Substitutions in a nanobody against an antibiotic biosynthesis monooxygenase

The target is an antibiotic biosynthesis monooxygenase from Pseudomonadota: MSAFNVVRFRVKPGQEAAFVDAHRDLAPAWPGLRRFALVQTGASSFCLIGEWQDMASIAAARPAMGAQLDRFRALLEDLGGGLGVTDPVSGEAVLEVQQVSAPTGP

The starting binder is a nanobody, numbered sequentially rather than by an antibody scheme: QLQLVESGGGLVQAGGSLRLSCTASGSTYEMGWFRQGPGKEREFVAVIIVVIGKTYYVDSVKGRFTISRDNAKNTLYLQMNSLKSEDTAVYYCAAVKDRGSTTYYWGKGTRVTVSS

Predicted structure:
Amino acid sequence: MSAFNVVRFRVKPGQEAAFVDAHRDLAPAWPGLRRFALVQTGASSFCLIGEWQDMASIAAARPAMGAQLDRFRALLEDLGGGLGVTDPVSGEAVLEVQQVSAPTGP
Amino acid sequence: QLQLVESGGGLVQAGGSLRLSCTASGSTYEMGWFRQGPGKEREFVAVIIVVIGKTYYVDSVKGRFTISRDNAKNTLYLQMNSLKSEDTAVYYCAAVKDRGSTTYYWGKGTRVTVSS
């Protein structure tokens, strides 16, 4: 079963391009990461969505995630409510639906 | 300040068993074990998601190691069976205190040596 990790951020105004660039160069592959997307949800609000092979891959990657966060932490604003600069959730998928393209004739 | 104290490490012959323990000073969201062998980077071993009780393992220990937790004692266990020389490492307890935390708290480690 796939697992997903979702992290919300608020970026300091004017630092949005630098924040996106910090995620562009994930040169070393993180074991078990299948893909990720950095989604802009407001002028300075972003959501990172990672799809992983399994929950074990997410757990194993937490030290690397912390190190990566430290590289761009200065670009982030506090989210309030005791969250600090990130609002992370993660979990194993309990339902996955894949749409299959209709076959085309010969 | 979450504190984690490991115990149960030692010297054991290949094929033997050990049980590691880790006691947390407060509540946790996620707890797990990592290990660092001689000259190697620290690697993931196993994790339990405390709220739902689900467990996950690195492939190399599946079927040999069992992670479990005593919720009343805030104590994490790692039952290690069929030990191999490759399992020789310092084993570290790791924990996430709450959902909003992005970093592990770490114990000081307990040494496991598997002799042939």

All structures and binding outcomes described here are computed predictions, not measurements.

In the first trial, with Tyr104→Trp, the binder's predicted affinity falls sharply. Tyr104, in the nanobody's CDR3 loop, hydrogen bonds to the backbone of target Ala59 and rests against target Arg62 and Pro63. With tryptophan, the binder cannot be placed reliably. The larger ring lacks the hydroxyl and probably fits this helical surface poorly. The starting design remains the current lead.

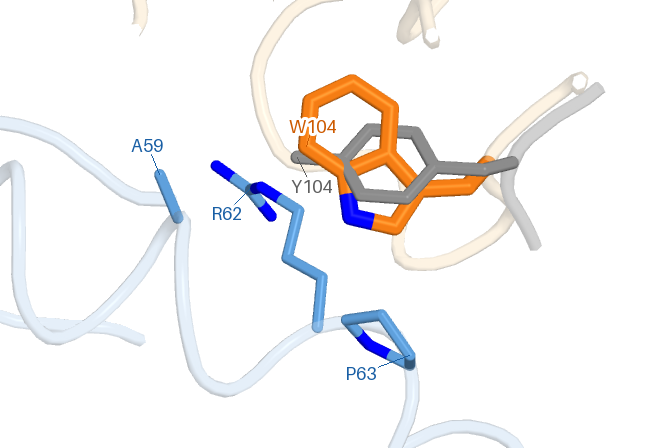
Tyr104→Trp beside target Ala59, Arg62 and Pro63, with the old side chain gray, the new one orange and target residues blue. Throughout, dashed lines are the polar contacts of just the one model drawn; only those that persist from model to model count as bonds in the text.

The model suggests that Tyr56→Leu + Tyr104→Asp greatly hinders recognition of the target. Binder Tyr56, at the edge of CDR2, lies against target Met55, Ala56 and Glu92 and hydrogen bonds to that glutamate. Removing both tyrosines leaves no dependable bound structure, and their separate costs cannot be told apart here.

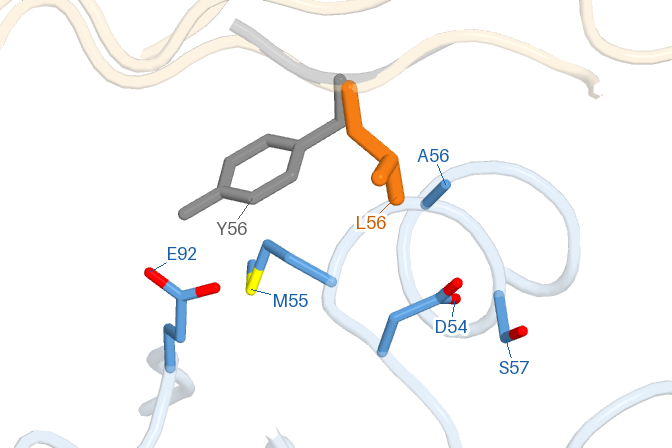
Tyr56→Leu, overlaid on the earlier design's pose, near target Asp54, Met55, Ala56, Ser57 and Glu92.

Thr103→Tyr appears to improve predicted binding. This CDR3 threonine makes no lasting contact, whereas tyrosine reaches Gly66, Leu69, Asp70 and Arg73 on a target helix and hydrogen bonds to the last two. The ring likely covers unused surface while its hydroxyl, both a donor and an acceptor, suits the charged pair. This variant becomes the current lead.

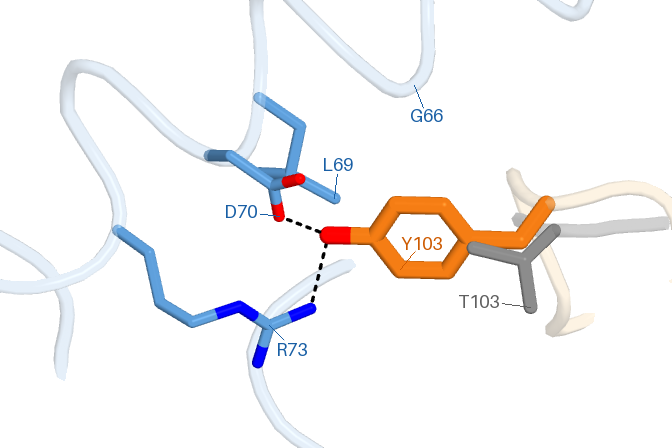
Thr103→Tyr with target Gly66, Leu69, Asp70 and Arg73.

Computed against the current lead, Arg99→Val is negative for binding. In CDR3, Arg99 forms a salt bridge with Asp87 and leans on Val89, both on a target strand. Valine only grazes target Pro88 and Val89, so the loss of charge and reach probably explains the drop.

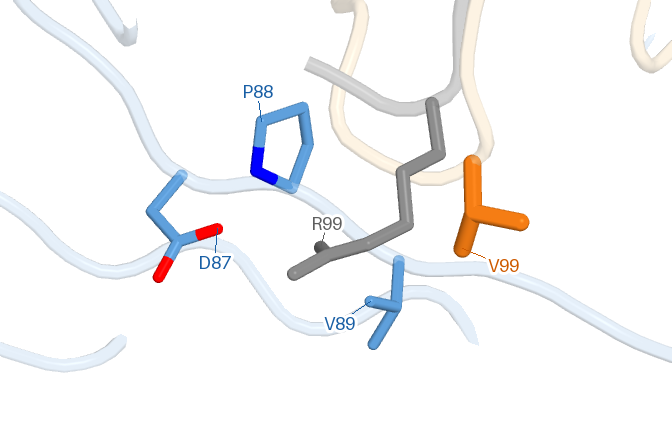
Arg99→Val with target Asp87, Pro88 and Val89.

Against the target, Tyr56→Lys makes for a much worse binder in the prediction. Lysine could in principle pair with target Glu92, yet no convincing complex emerges. A flexible positive side chain seems unable to replace the ring lying against target Met55 and Ala56.

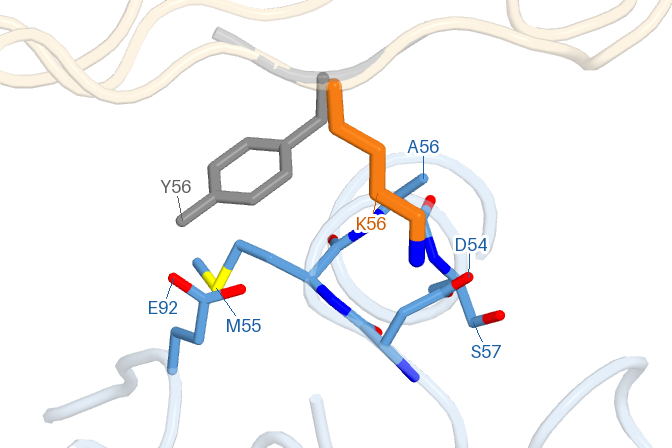
Tyr56→Lys, overlaid on the earlier design's pose, near target Asp54, Met55, Ala56, Ser57 and Glu92.

Consider Ile49→Met, which leaves predicted binding about the same. Either hydrophobic side chain at this CDR2 position touches target Met55, and methionine finds no new partner. The current lead keeps isoleucine.

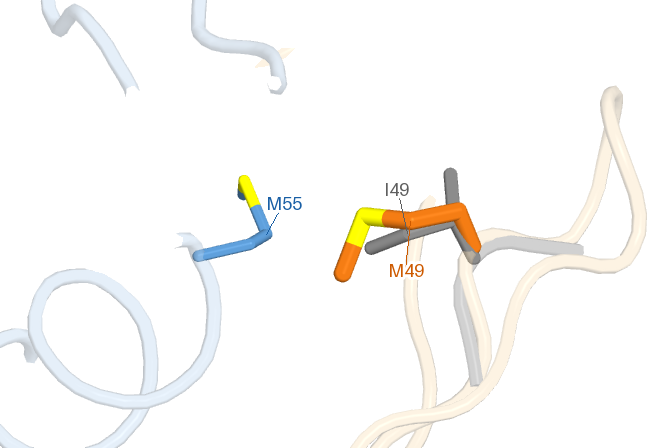
Ile49→Met beside target Met55.

With Tyr103→Asp, the modelled affinity falls. Aspartate forms a salt bridge with target Arg73, but gives up the ring's packing along the helix and brings a negative charge close to target Asp70. Those costs apparently outweigh both the bridge and a new contact between binder Thr102 and target Pro88.

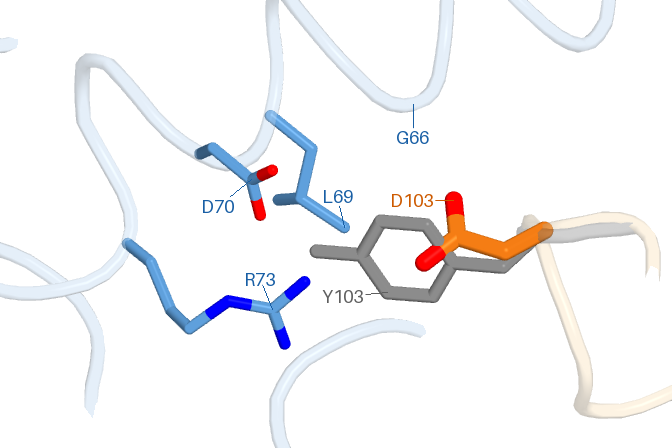
Tyr103→Asp with target Gly66, Leu69, Asp70 and Arg73.

The model suggests that Tyr103→His hinders recognition of the target. Although aromatic and polar, histidine holds none of the tyrosine's contacts steadily. It may be too short to bond with target Asp70 and Arg73.

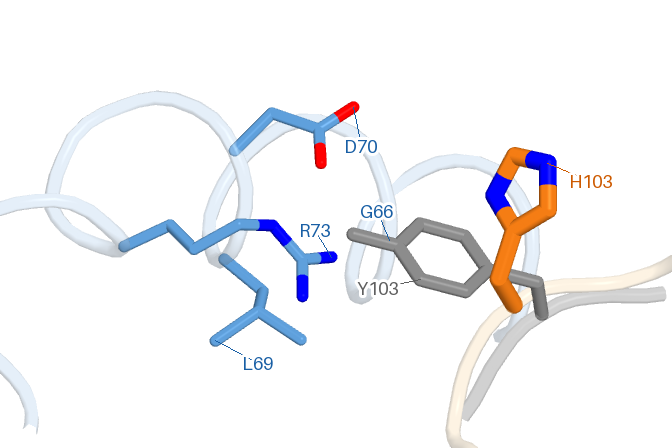
Tyr103→His with target Gly66, Leu69, Asp70 and Arg73.

Tyr104→Arg appears to impair predicted binding. The contacts with target Ala59, Arg62 and Pro63 give way to a probably repulsive approach to target Arg73. Neighboring contacts shift too: binder Thr102 and Tyr103 leave target Leu69, and Tyr103 trades target Gly66 for Arg62. This suggests that Tyr104 helps position the rest of CDR3.

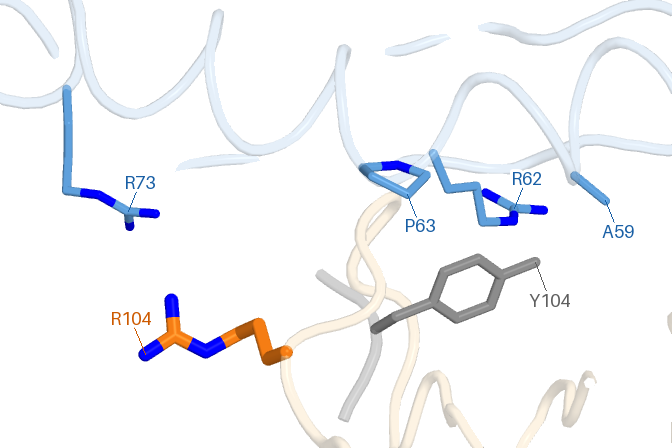
Tyr104→Arg with target Ala59, Arg62, Pro63 and Arg73.

Computed against the current lead, Tyr56→Ile + Thr102→Tyr is strongly negative for binding. Binder Thr102, in CDR3, normally touches target Met65 and Leu69, but this variant has no trustworthy placement from which to read contacts. Losing the ring and hydroxyl of binder Tyr56 could be enough to explain that, so the effect of tyrosine at 102 is unresolved.

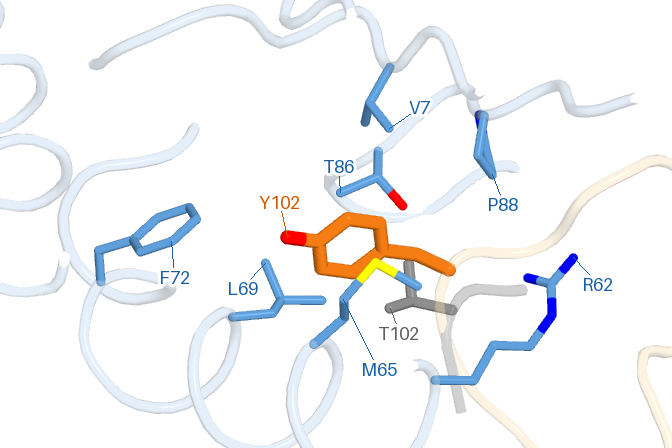
Thr102→Tyr among target Val7, Arg62, Met65, Leu69, Phe72, Thr86 and Pro88.

Tyr56→Asp is predicted to make for a worse binder. Aspartate still touches target Ala56, but loses target Met55 and Glu92 and sits near the like charge of target Asp54. Lost packing, a lost hydrogen bond and repulsion may all contribute. The contacts do not explain why it costs less than lysine.

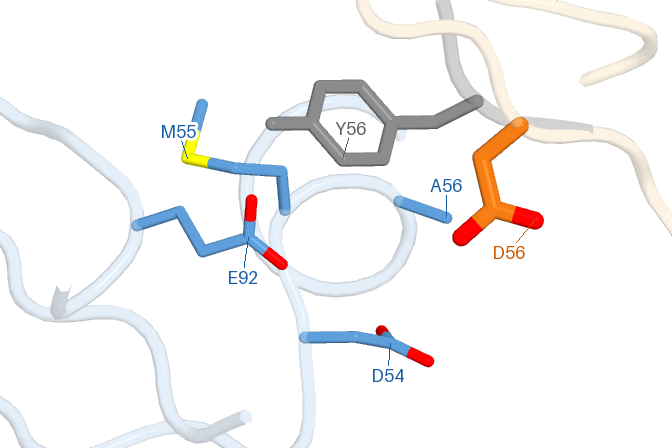
Tyr56→Asp with target Asp54, Met55, Ala56 and Glu92.

Next comes Val96→Asp + Arg99→Ser, which hurts predicted binding. Val96, at the base of CDR3, rests against target Arg62, and aspartate fails to engage that residue despite its opposite charge. Binder Ser99 makes a hydrogen bond between its backbone and that of target Val89, but the salt bridge to target Asp87 is gone. Binder Glu30 and Tyr104 also lose contacts. Either substitution could be responsible.

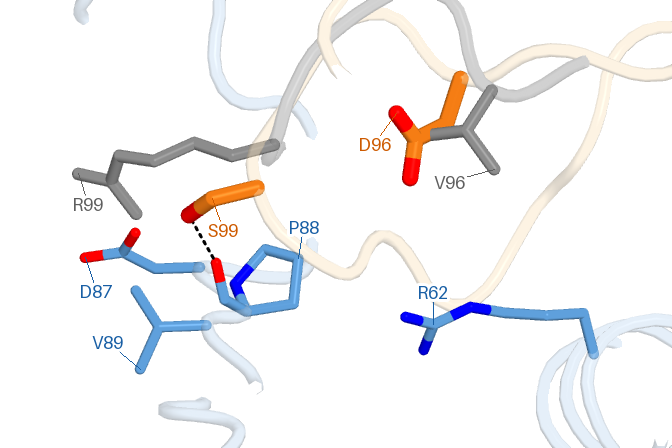
Val96→Asp + Arg99→Ser with target Arg62, Asp87, Pro88 and Val89.

With Tyr104→Ala, the expected affinity falls steeply. Alanine keeps no stable hold on the target, and binder Tyr103 moves from target Gly66 and Leu69 onto the vacated Arg62 and Pro63. Since smaller, larger and charged replacements all fare worse, position 104 seems to need the particular shape and hydroxyl of tyrosine.

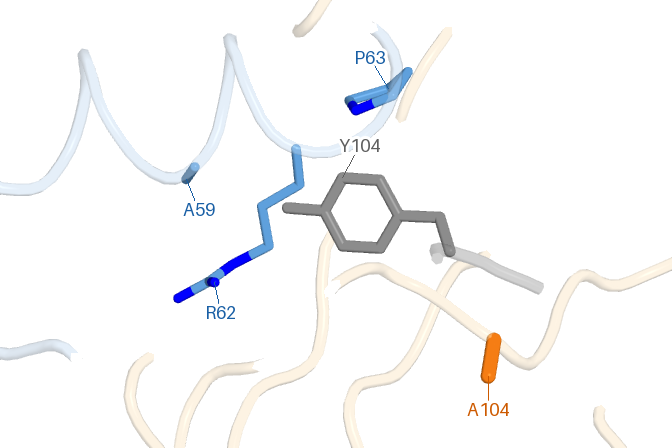
Tyr104→Ala with target Ala59, Arg62 and Pro63.

The model suggests that Gly100→Gln + Thr102→Trp enhances recognition of the target. Tryptophan keeps the threonine's contacts with target Met65 and Leu69, extends to target Val7 and Thr86, and hydrogen bonds to Thr86. Glycine only brushes target Pro88, and glutamine is similarly loose against target Leu83, Thr86, Asp87 and Pro88. Binder Glu30, Tyr103 and Trp106 each give up some packing. Fuller coverage of a largely hydrophobic patch is a plausible source of the gain, though neither substitution is tested alone. Both enter the current lead.

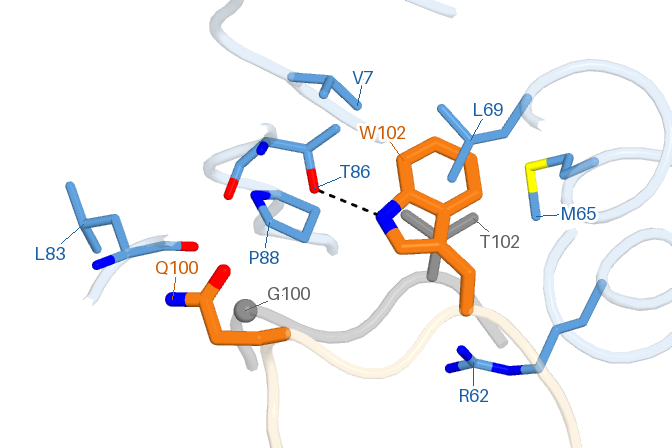
Gly100→Gln + Thr102→Trp among target Val7, Arg62, Met65, Leu69, Leu83, Thr86 and Pro88.

Val96→Leu appears to improve modelled binding. Like valine, leucine lies against target Arg62. Around it, binder Glu30 regains its packing with that arginine and binder Trp102 reaches target Pro88, while binder Ser101 loses a backbone hydrogen bond to target Arg62. The slightly longer side chain may seat the loop more snugly. Leu96 joins the current lead.

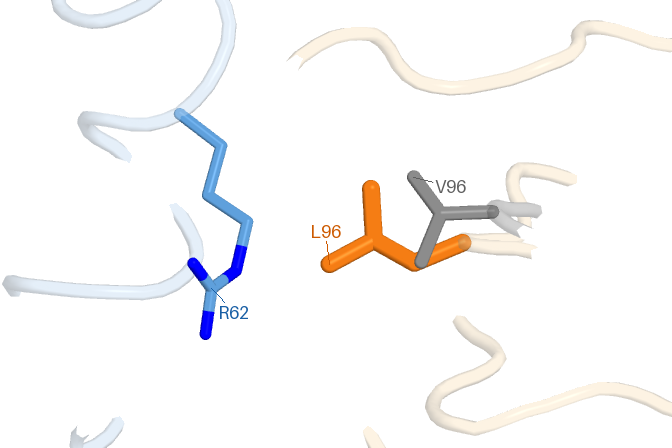
Val96→Leu beside target Arg62.

Computed against the current lead, Trp102→Leu is negative for binding. Leucine still touches target Leu69, Thr86 and Pro88, but loses target Val7 and Met65 and the hydrogen bond to Thr86. Binder Trp106 regains target Pro63, which apparently does not make up for the thinner coverage of the patch.

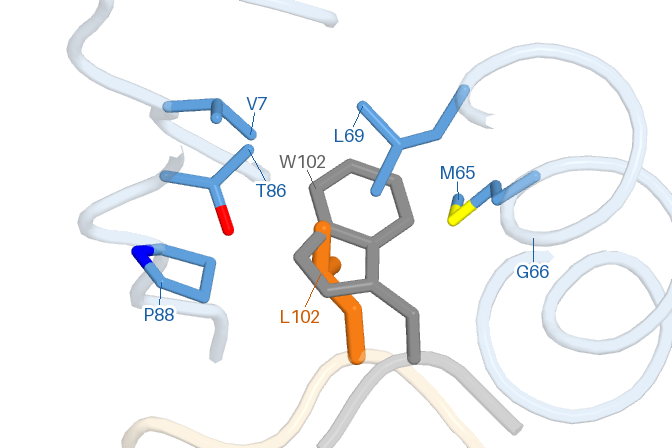
Trp102→Leu among target Val7, Met65, Gly66, Leu69, Thr86 and Pro88.

Against the target, Tyr56→Met + Trp102→Leu makes for a far worse binder in the model. Leucine sheds the same contacts as before, while methionine keeps target Met55 and Ala56 but loses Glu92. Binder Arg99 also lets go of target Asp87, Pro88 and Val89. Added packing by binder Tyr103 and Trp106 seems too little to offset these losses along the target's strands.

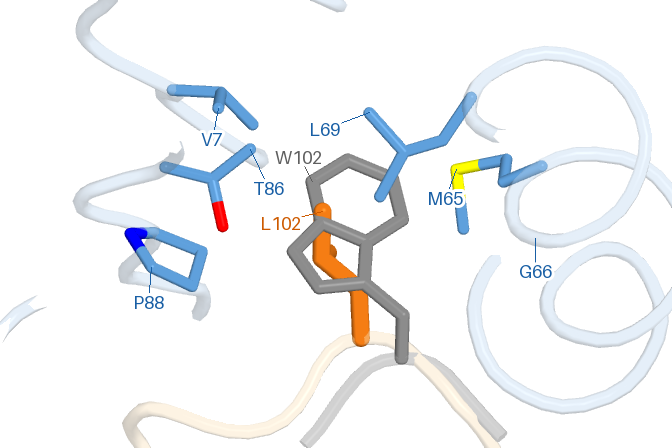
Trp102→Leu in the double variant, among target Val7, Met65, Gly66, Leu69, Thr86 and Pro88.

Take Tyr56→Met alone, which badly hurts predicted binding. Methionine again touches target Met55 and Ala56 without engaging Glu92, and binder Trp102 slips off target Pro88. This substitution is thus sufficient for a large drop. Hydrophobic contact alone seems inadequate at a position where tyrosine supplies both a rigid ring and a hydrogen bond.

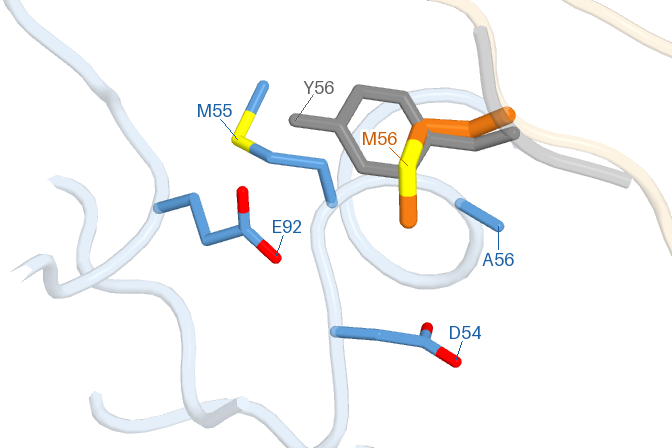
Tyr56→Met with target Asp54, Met55, Ala56 and Glu92.

With Lys97→Gly + Trp102→Ile, the predicted affinity stays about where it was. Binder position 97 has no persistent target contact either way. Isoleucine loses the hydrogen bond to target Thr86 but, unlike leucine, keeps all the tryptophan's packing partners, including target Val7 and Met65. Binder Gln100 gains hydrogen bonds to target Ser90, while binder Arg99 and Tyr104 lose theirs to the target backbone. Covering the patch may matter more than bonding to Thr86, although the accompanying glycine clouds that comparison. The current lead is unchanged.

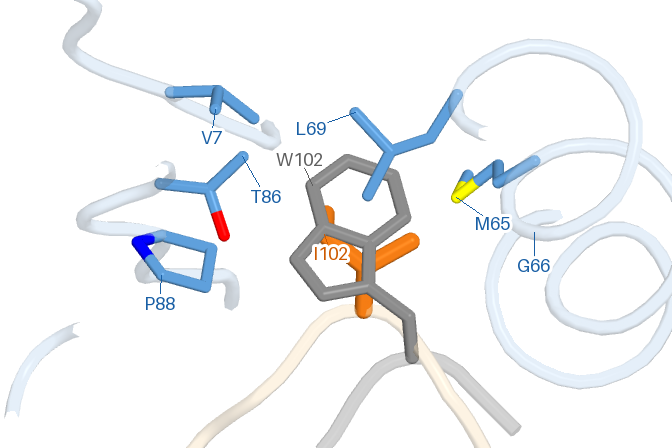
Trp102→Ile among target Val7, Met65, Gly66, Leu69, Thr86 and Pro88.

The best design overall carries Val96→Leu + Gly100→Gln + Thr102→Trp + Thr103→Tyr. It is predicted to bind far better than the starting nanobody, through a confidently modelled interface.

Its sequence is: QLQLVESGGGLVQAGGSLRLSCTASGSTYEMGWFRQGPGKEREFVAVIIVVIGKTYYVDSVKGRFTISRDNAKNTLYLQMNSLKSEDTAVYYCAALKDRQSWYYYWGKGTRVTVSS

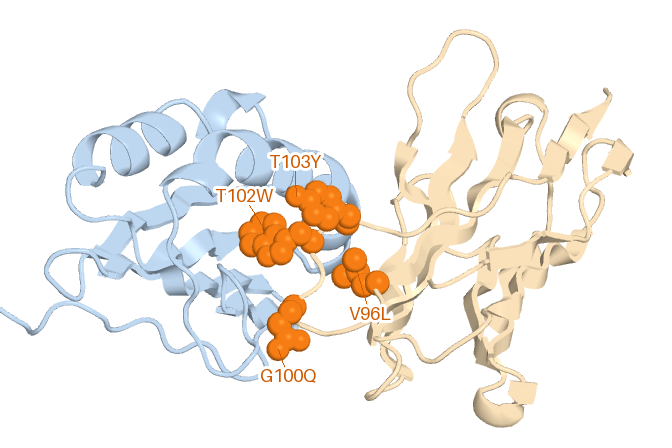
The whole final complex, with the target pale blue, the binder pale orange and the side chains that differ from the start as orange spheres.

The predictions favor, above all, keeping tyrosine at binder positions 56 and 104. Each combines ring packing with a hydrogen bond, the first to target Glu92 and the second to the backbone of target Ala59, and every variant replacing either fares worse. Around them, binder Phe34, Phe44 and Val47 cover the target's alanine-rich helical surface, while binder Glu30 and Lys54 form salt bridges with target Arg62 and Glu92, respectively. No trial tests those supporting positions.

The predicted gains lie in CDR3. Position 103 favors tyrosine, which reaches target Asp70 and Arg73, and position 96 favors leucine over valine against target Arg62. Position 102 favors a hydrophobic side chain spanning target Val7, Met65, Leu69, Thr86 and Pro88, as tryptophan does and as isoleucine does alongside binder Gly97. Position 99 favors arginine opposite target Asp87. The models argue against shortening binder Arg99 or Tyr103, uncovering target Val7 and Met65, and placing negative charge near target Asp54 or Asp70 or positive charge near target Arg73.